The target was a beta-hydroxyacyl-ACP dehydratase from Companilactobacillus.

Target sequence: MTTKPENLIPQRYPFEFIDKFVRVEAGVEASAIKLISINEWFFSQDNPNNLIVPRPFVIEMMAQTGVGAILSLHEGENLNVFFGGIRNAMFFKDIVPGDVLNITVKMKKIKGKVGLGSGIVLRNEVVICKADLIFIIEG

Starting nanobody, numbered sequentially along the chain: QVQLVESGGGLVQAGGSLRLSCAASGITFRGAVNAWYRQDPGKQRALVARIMMFGTINYDDSVKGRFTISRDNAKNTVHLQMNSLKPEDTAVYYCNAYDEYDDVDYWGQGTQVTVSS

All structures and outcomes described here were computed, and none was measured.

## Trial 1: M52F + E100L

In the binder's CDR2, M52 lay against target E125. In CDR3, E100 touched target V127 and made a backbone hydrogen bond to target K130. With both replaced, predicted affinity fell sharply. No reliable binding pose emerged, so the loss could not be traced to either replacement.

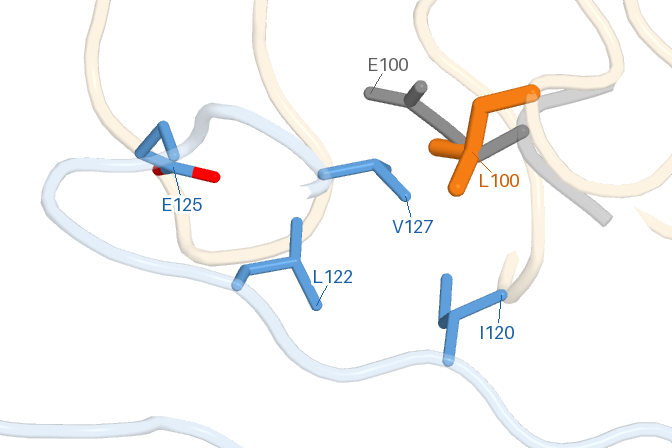
E100L, overlaid on the baseline pose near target I120, L122, E125 and V127, with the old side chain gray, the new one orange and target residues blue. Here and below, any dashes link polar atoms that lie close in one sampled model; the text goes by what most predictions agree on, which may be fewer bonds.

## Trial 2: T28I + M52F

M52F, beside target E125, was now paired with a replacement of T28, a CDR1 residue without a stable target contact. Predicted affinity rose, and the pair entered the baseline. F52 rested on E125 as methionine had, while I28 formed no lasting contact. The contacts did not explain the gain, but F52 was evidently compatible with the modelled site.

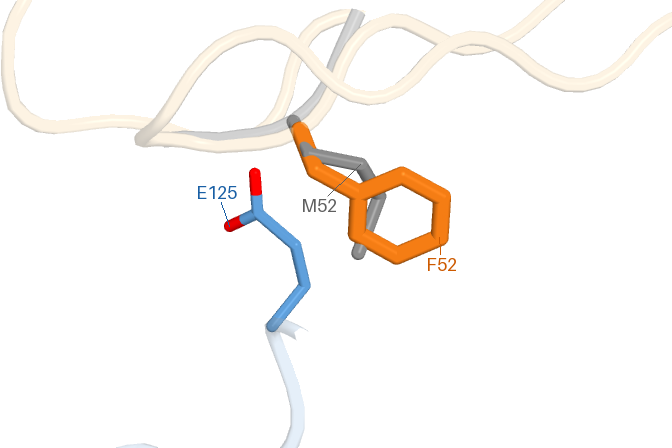
M52F beside target E125.

## Trial 3: R30G + D99T

R30 in CDR1 lay against target R23 and formed a salt bridge with target E25, while D99 in CDR3 paired with target K106. The replacements were predicted to be severely damaging, and the binder could not be placed reliably. Losing either charge pair, or loosening CDR1 with glycine, may have been responsible.

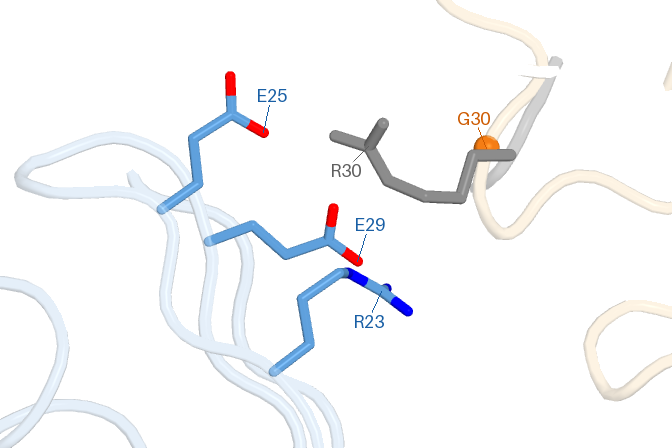
R30G, overlaid on the baseline pose near target R23, E25 and E29.

## Trial 4: F29L

F29 in CDR1 had no consistent contact with the target. Predicted affinity was higher with leucine, which was carried forward. L29 also stayed off the target, but binder D102 gained a salt bridge to target K106, and binder F54 exchanged contact with target L122 for S31. The effect was probably indirect, with a smaller side chain letting neighbouring loops settle differently.

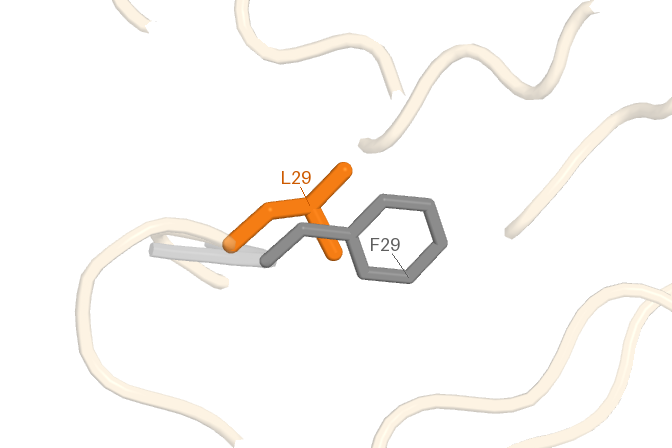
F29L, with no target residue near enough to show.

## Trial 5: I28T + E100P

In the new baseline, I28 touched target V28, and E100 still met target V127 and K130. Predicted affinity fell steeply, leaving no dependable pose. Proline restricts the backbone and lacks an amide hydrogen, so it may have disturbed the hydrogen bond to K130, although this trial alone could not separate the replacements.

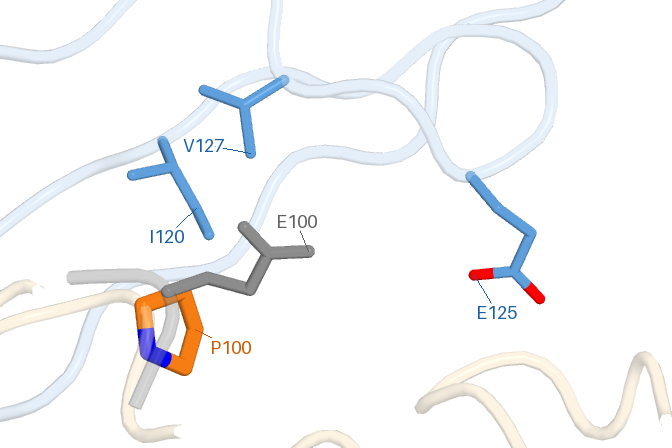
E100P, overlaid on the baseline pose near target I120, E125 and V127.

## Trial 6: I28T

Here I28, resting on target V28, was replaced alone. Threonine was predicted to be tolerated, with essentially no change, and the baseline kept I28. The V28 contact and the salt bridge from binder D102 to target K106 both disappeared, suggesting that neither mattered much. This also pointed to proline as the main problem in trial 5.

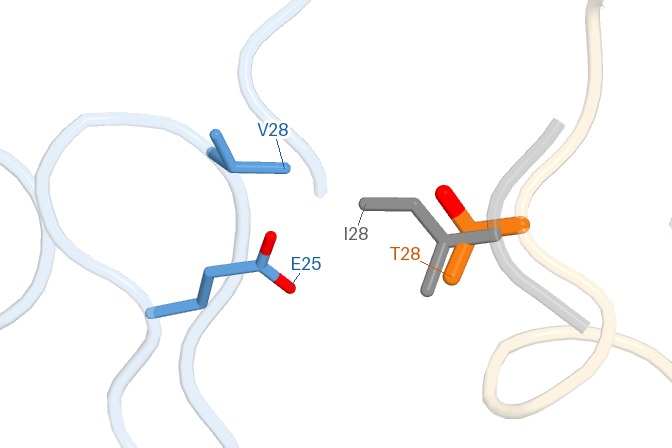
I28T near target E25 and V28.

## Trial 7: F52N + G55S

Both CDR2 residues engaged target E125, F52 through packing and G55 through a backbone hydrogen bond. Predicted affinity was far lower, and no convincing pose was found. Asparagine offers less packing surface, and serine disfavors some backbone shapes open to glycine, so either could have unsettled the loop.

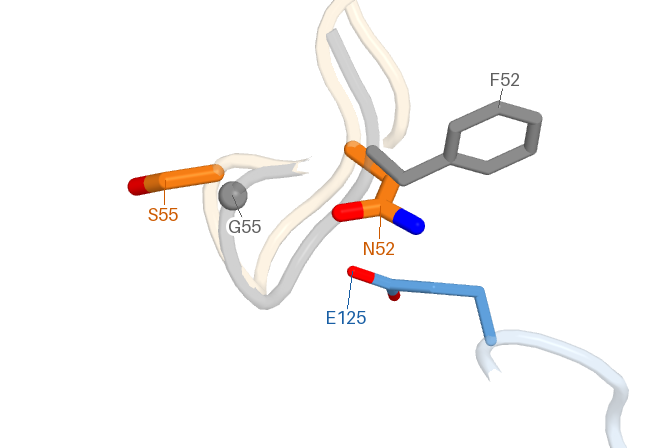
F52N + G55S, overlaid on the baseline pose beside target E125.

## Trial 8: Y98R + E100L

Y98 in CDR3 had no persistent target contact, while E100 touched target V127 and bonded through the backbone to target K130. This pair was predicted to be advantageous and joined the baseline.

R98 made no stable contact either, but L100 lay against target I120 and V127, and binder Y101 now made a backbone bond to K130. Binder M53 moved from target I120 to T104, binder F54 regained target L122, and binder D102 lost its salt bridge. Leucine plausibly suited this hydrophobic patch better than a charged glutamate. However, E100L had also been part of the loss in trial 1, so any benefit seemed to depend on its surroundings, possibly including R98.

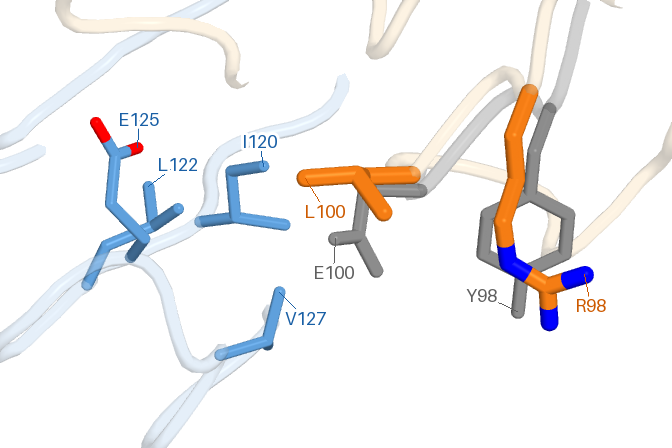
Y98R + E100L with target I120, L122, E125 and V127.

## Trial 9: R30N + D103Y

R30 still lay against the like-charged target R23, though no longer paired with target E25. D103 in CDR3 formed a salt bridge with target K130. A large fall in predicted affinity followed, and the pose became uncertain. Tyrosine could not supply the charge pair, and asparagine shortened the reach of position 30. Either might have been costly.

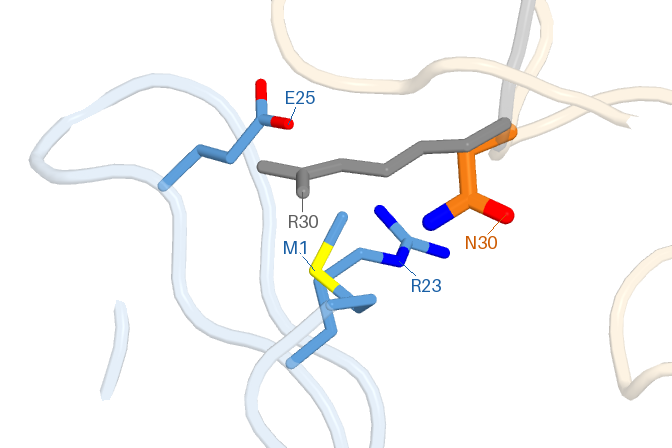
R30N near target M1, R23 and E25.

## Trial 10: F52Y + Y101K

F52 touched target E125. Y101 in CDR3 nestled among target T104, V105, K106, S118 and I120, hydrogen bonding to E29 and T104 and, through the backbone, to K130. The variant's predicted affinity was much lower, with no trustworthy pose. Losing so well embedded a ring seemed the likelier cause, though F52Y was not isolated.

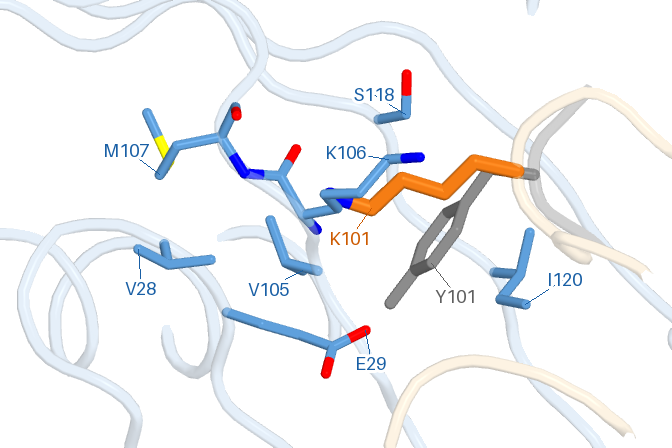
Y101K, overlaid on the baseline pose among target residues including E29, V105, K106, S118 and I120.

## Trial 11: R30K + T56R

R30 leaned on target R23, while T56 in CDR2 touched target E125 and held it through backbone and side-chain hydrogen bonds. Predicted affinity fell. K30 kept the R23 contact, and R56 still touched E125, but without the hydrogen bonds or a new salt bridge. A small, well-placed hydroxyl may have served that glutamate better than an opposite charge, although K30 could have shared the cost.

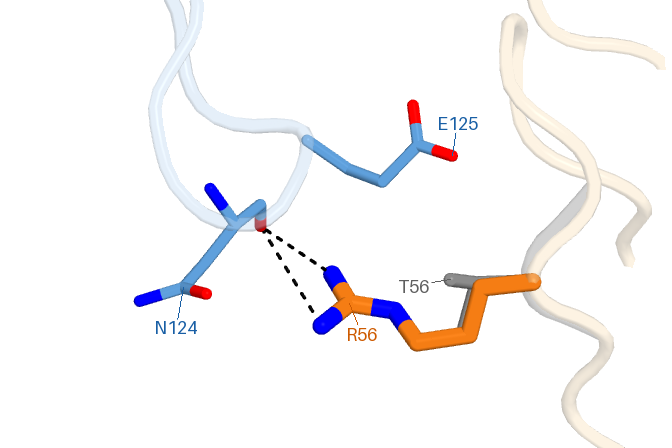
T56R beside target N124 and E125.

## Trial 12: R30N

R30, with its positive charge close to target R23, was now replaced alone. Asparagine was predicted to be strongly damaging. N30 still touched R23, while binder F54 lost contact with target S31. Relieving the apparent repulsion brought no net benefit, perhaps because arginine's long side chain helped seat the binder. This replacement could by itself have accounted for trial 9.

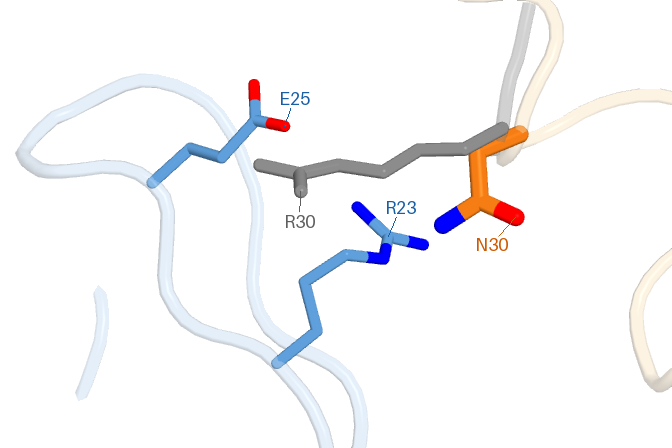
R30N beside target R23 and E25.

## Trial 13: R30Y + F52Y

Tyrosines replaced R30, against target R23, and F52, against target E125. Predicted affinity fell a long way, and the complex had no well-defined arrangement. Given trial 12, losing arginine was a plausible cause, but the added hydroxyl at position 52 could not be cleared.

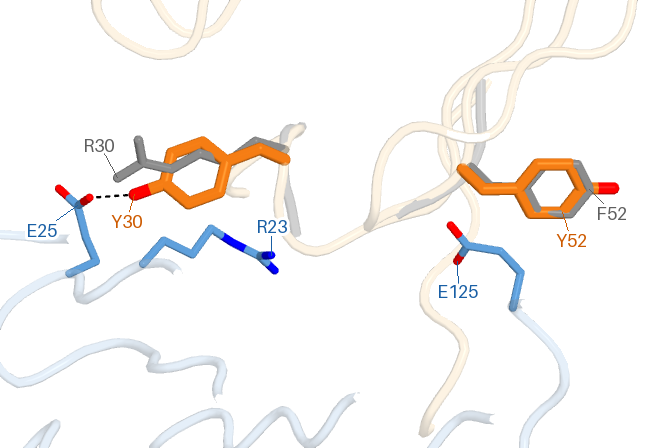
R30Y + F52Y with target R23, E25 and E125.

## Trial 14: M53S

M53 in CDR2 rested on target T104 and made a backbone hydrogen bond to target E125. With serine, predicted affinity was far lower and the binder had no reliable placement. Serine has the same backbone groups, so the likely loss was methionine's long nonpolar side chain, which reached the target's strand surface.

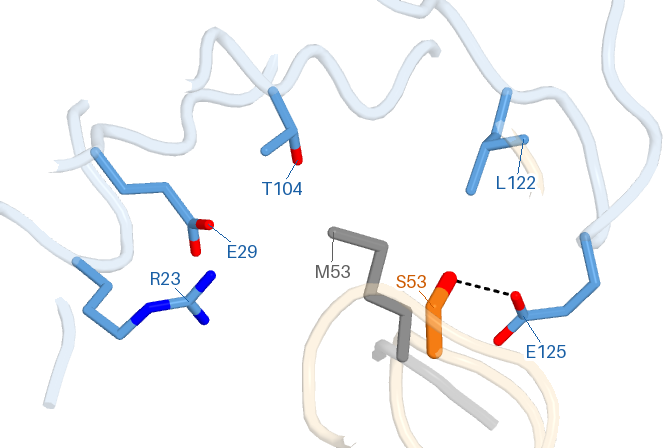
M53S among target R23, E29, T104, L122 and E125.

## Trial 15: F52L + D99L

F52 lay on target E125, and D99 paired with target K106. Leucines at both positions were predicted to be very damaging, and no clear pose remained. As in trial 3, removing the D99 charge accompanied a large loss. That suggested a useful salt bridge, but both trials also included another replacement.

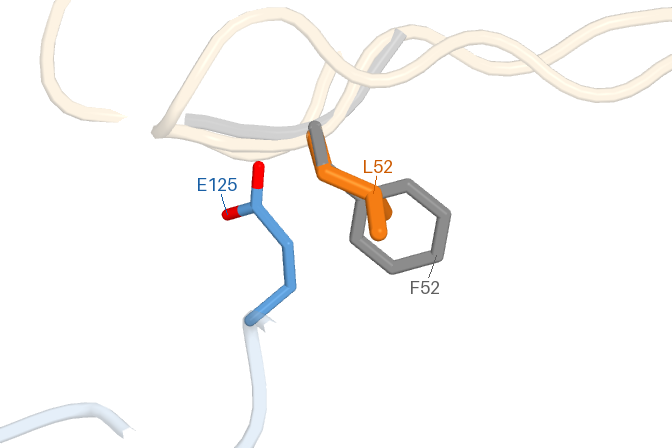
F52L, overlaid on the baseline pose beside target E125.

## Trial 16: M53E

M53, in contact with target T104 and E125, was exchanged for a residue of similar length. Predicted affinity fell heavily, with no credible pose. Glutamate would have brought negative charge near target E29 and E125. Together with M53S, this suggested that the position needed nonpolar character as well as reach.

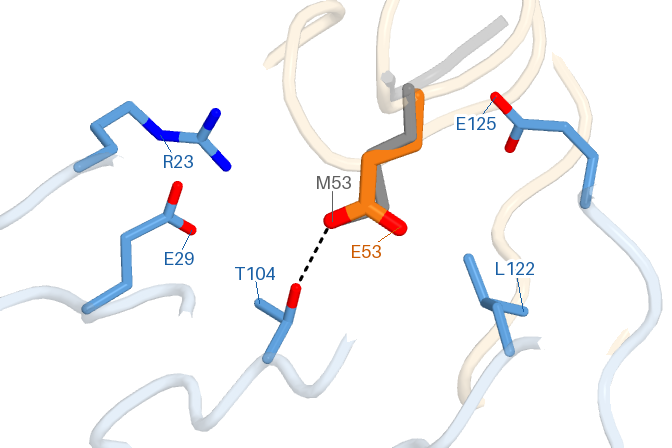
M53E among target R23, E29, T104, L122 and E125.

## Trial 17: D99E + D103G

These CDR3 aspartates formed salt bridges, D99 with target K106 and D103 with target K130. Predicted affinity was much lower after their replacement, and the pose was unresolved. Glutamate kept the charge but extended it, while glycine removed a charge and added flexibility. Either could have spoiled the loop's fit to the lysines.

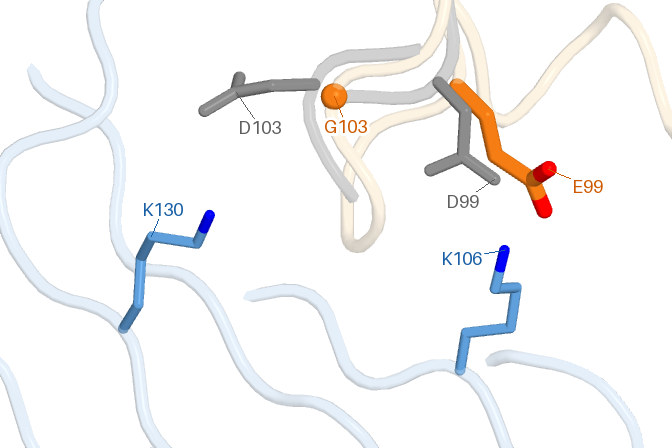
D99E + D103G, overlaid on the baseline pose near target K106 and K130.

## Trial 18: Y101W

Y101 lay across the target strands bearing T104 and I120, with hydrogen bonds to target E29, T104 and K130. Tryptophan was predicted to be highly damaging and gave no settled pose. An aromatic ring was apparently not enough: tryptophan is bulkier and lacks the hydroxyl, so tyrosine's size, its hydrogen bonding or both probably mattered.

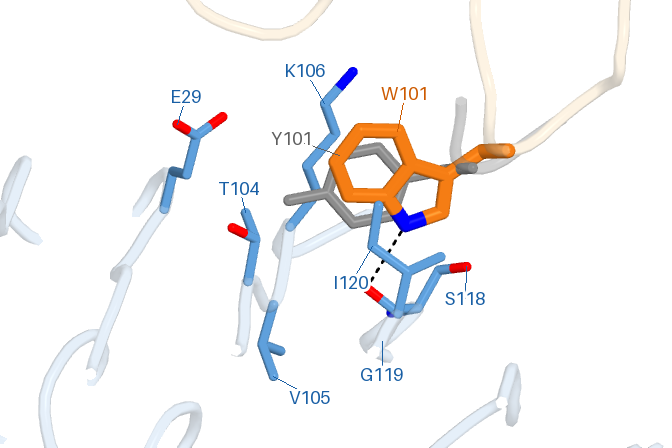
Y101W among target residues including E29, T104, K106, S118 and I120.

## The final design

The best design came from trial 8 and carried T28I + F29L + M52F + Y98R + E100L. Its predicted affinity was far higher than that of the starting nanobody, and its interface was modelled with moderate confidence.

Final sequence: QVQLVESGGGLVQAGGSLRLSCAASGIILRGAVNAWYRQDPGKQRALVARIFMFGTINYDDSVKGRFTISRDNAKNTVHLQMNSLKPEDTAVYYCNARDLYDDVDYWGQGTQVTVSS

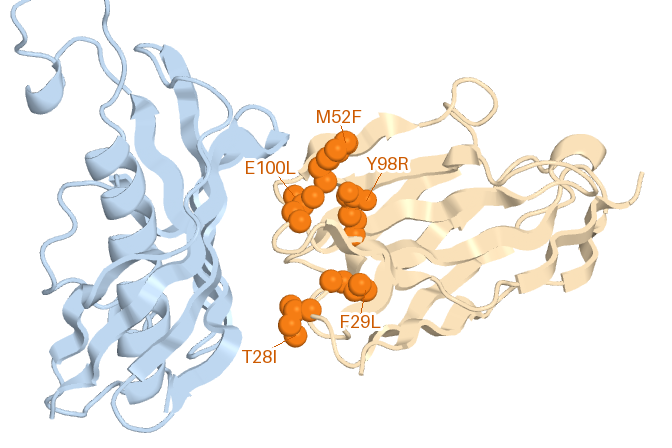
The whole final complex, with the target pale blue, the binder pale orange and side chains that differ from the start as orange spheres.

On this target, the predictions favored a CDR2 gathered around target E125, with hydrophobic F52, M53 and F54 for packing and small G55 and T56 for hydrogen bonding. In CDR3, they favored tyrosine at 101 and, alongside R98, leucine at 100 over target I120 and V127. Aspartates at 99 and 103 suited target K106 and K130, though that evidence came only from paired replacements. In CDR1, arginine was preferred at 30 despite the nearby target R23, leucine at 29 appeared to help indirectly, and position 28 accepted isoleucine or threonine.

The clearest replacements to avoid, each predicted to be very damaging alone, were asparagine at 30, serine or glutamate at 53, and tryptophan at 101. Proline at 100 probably belonged with them.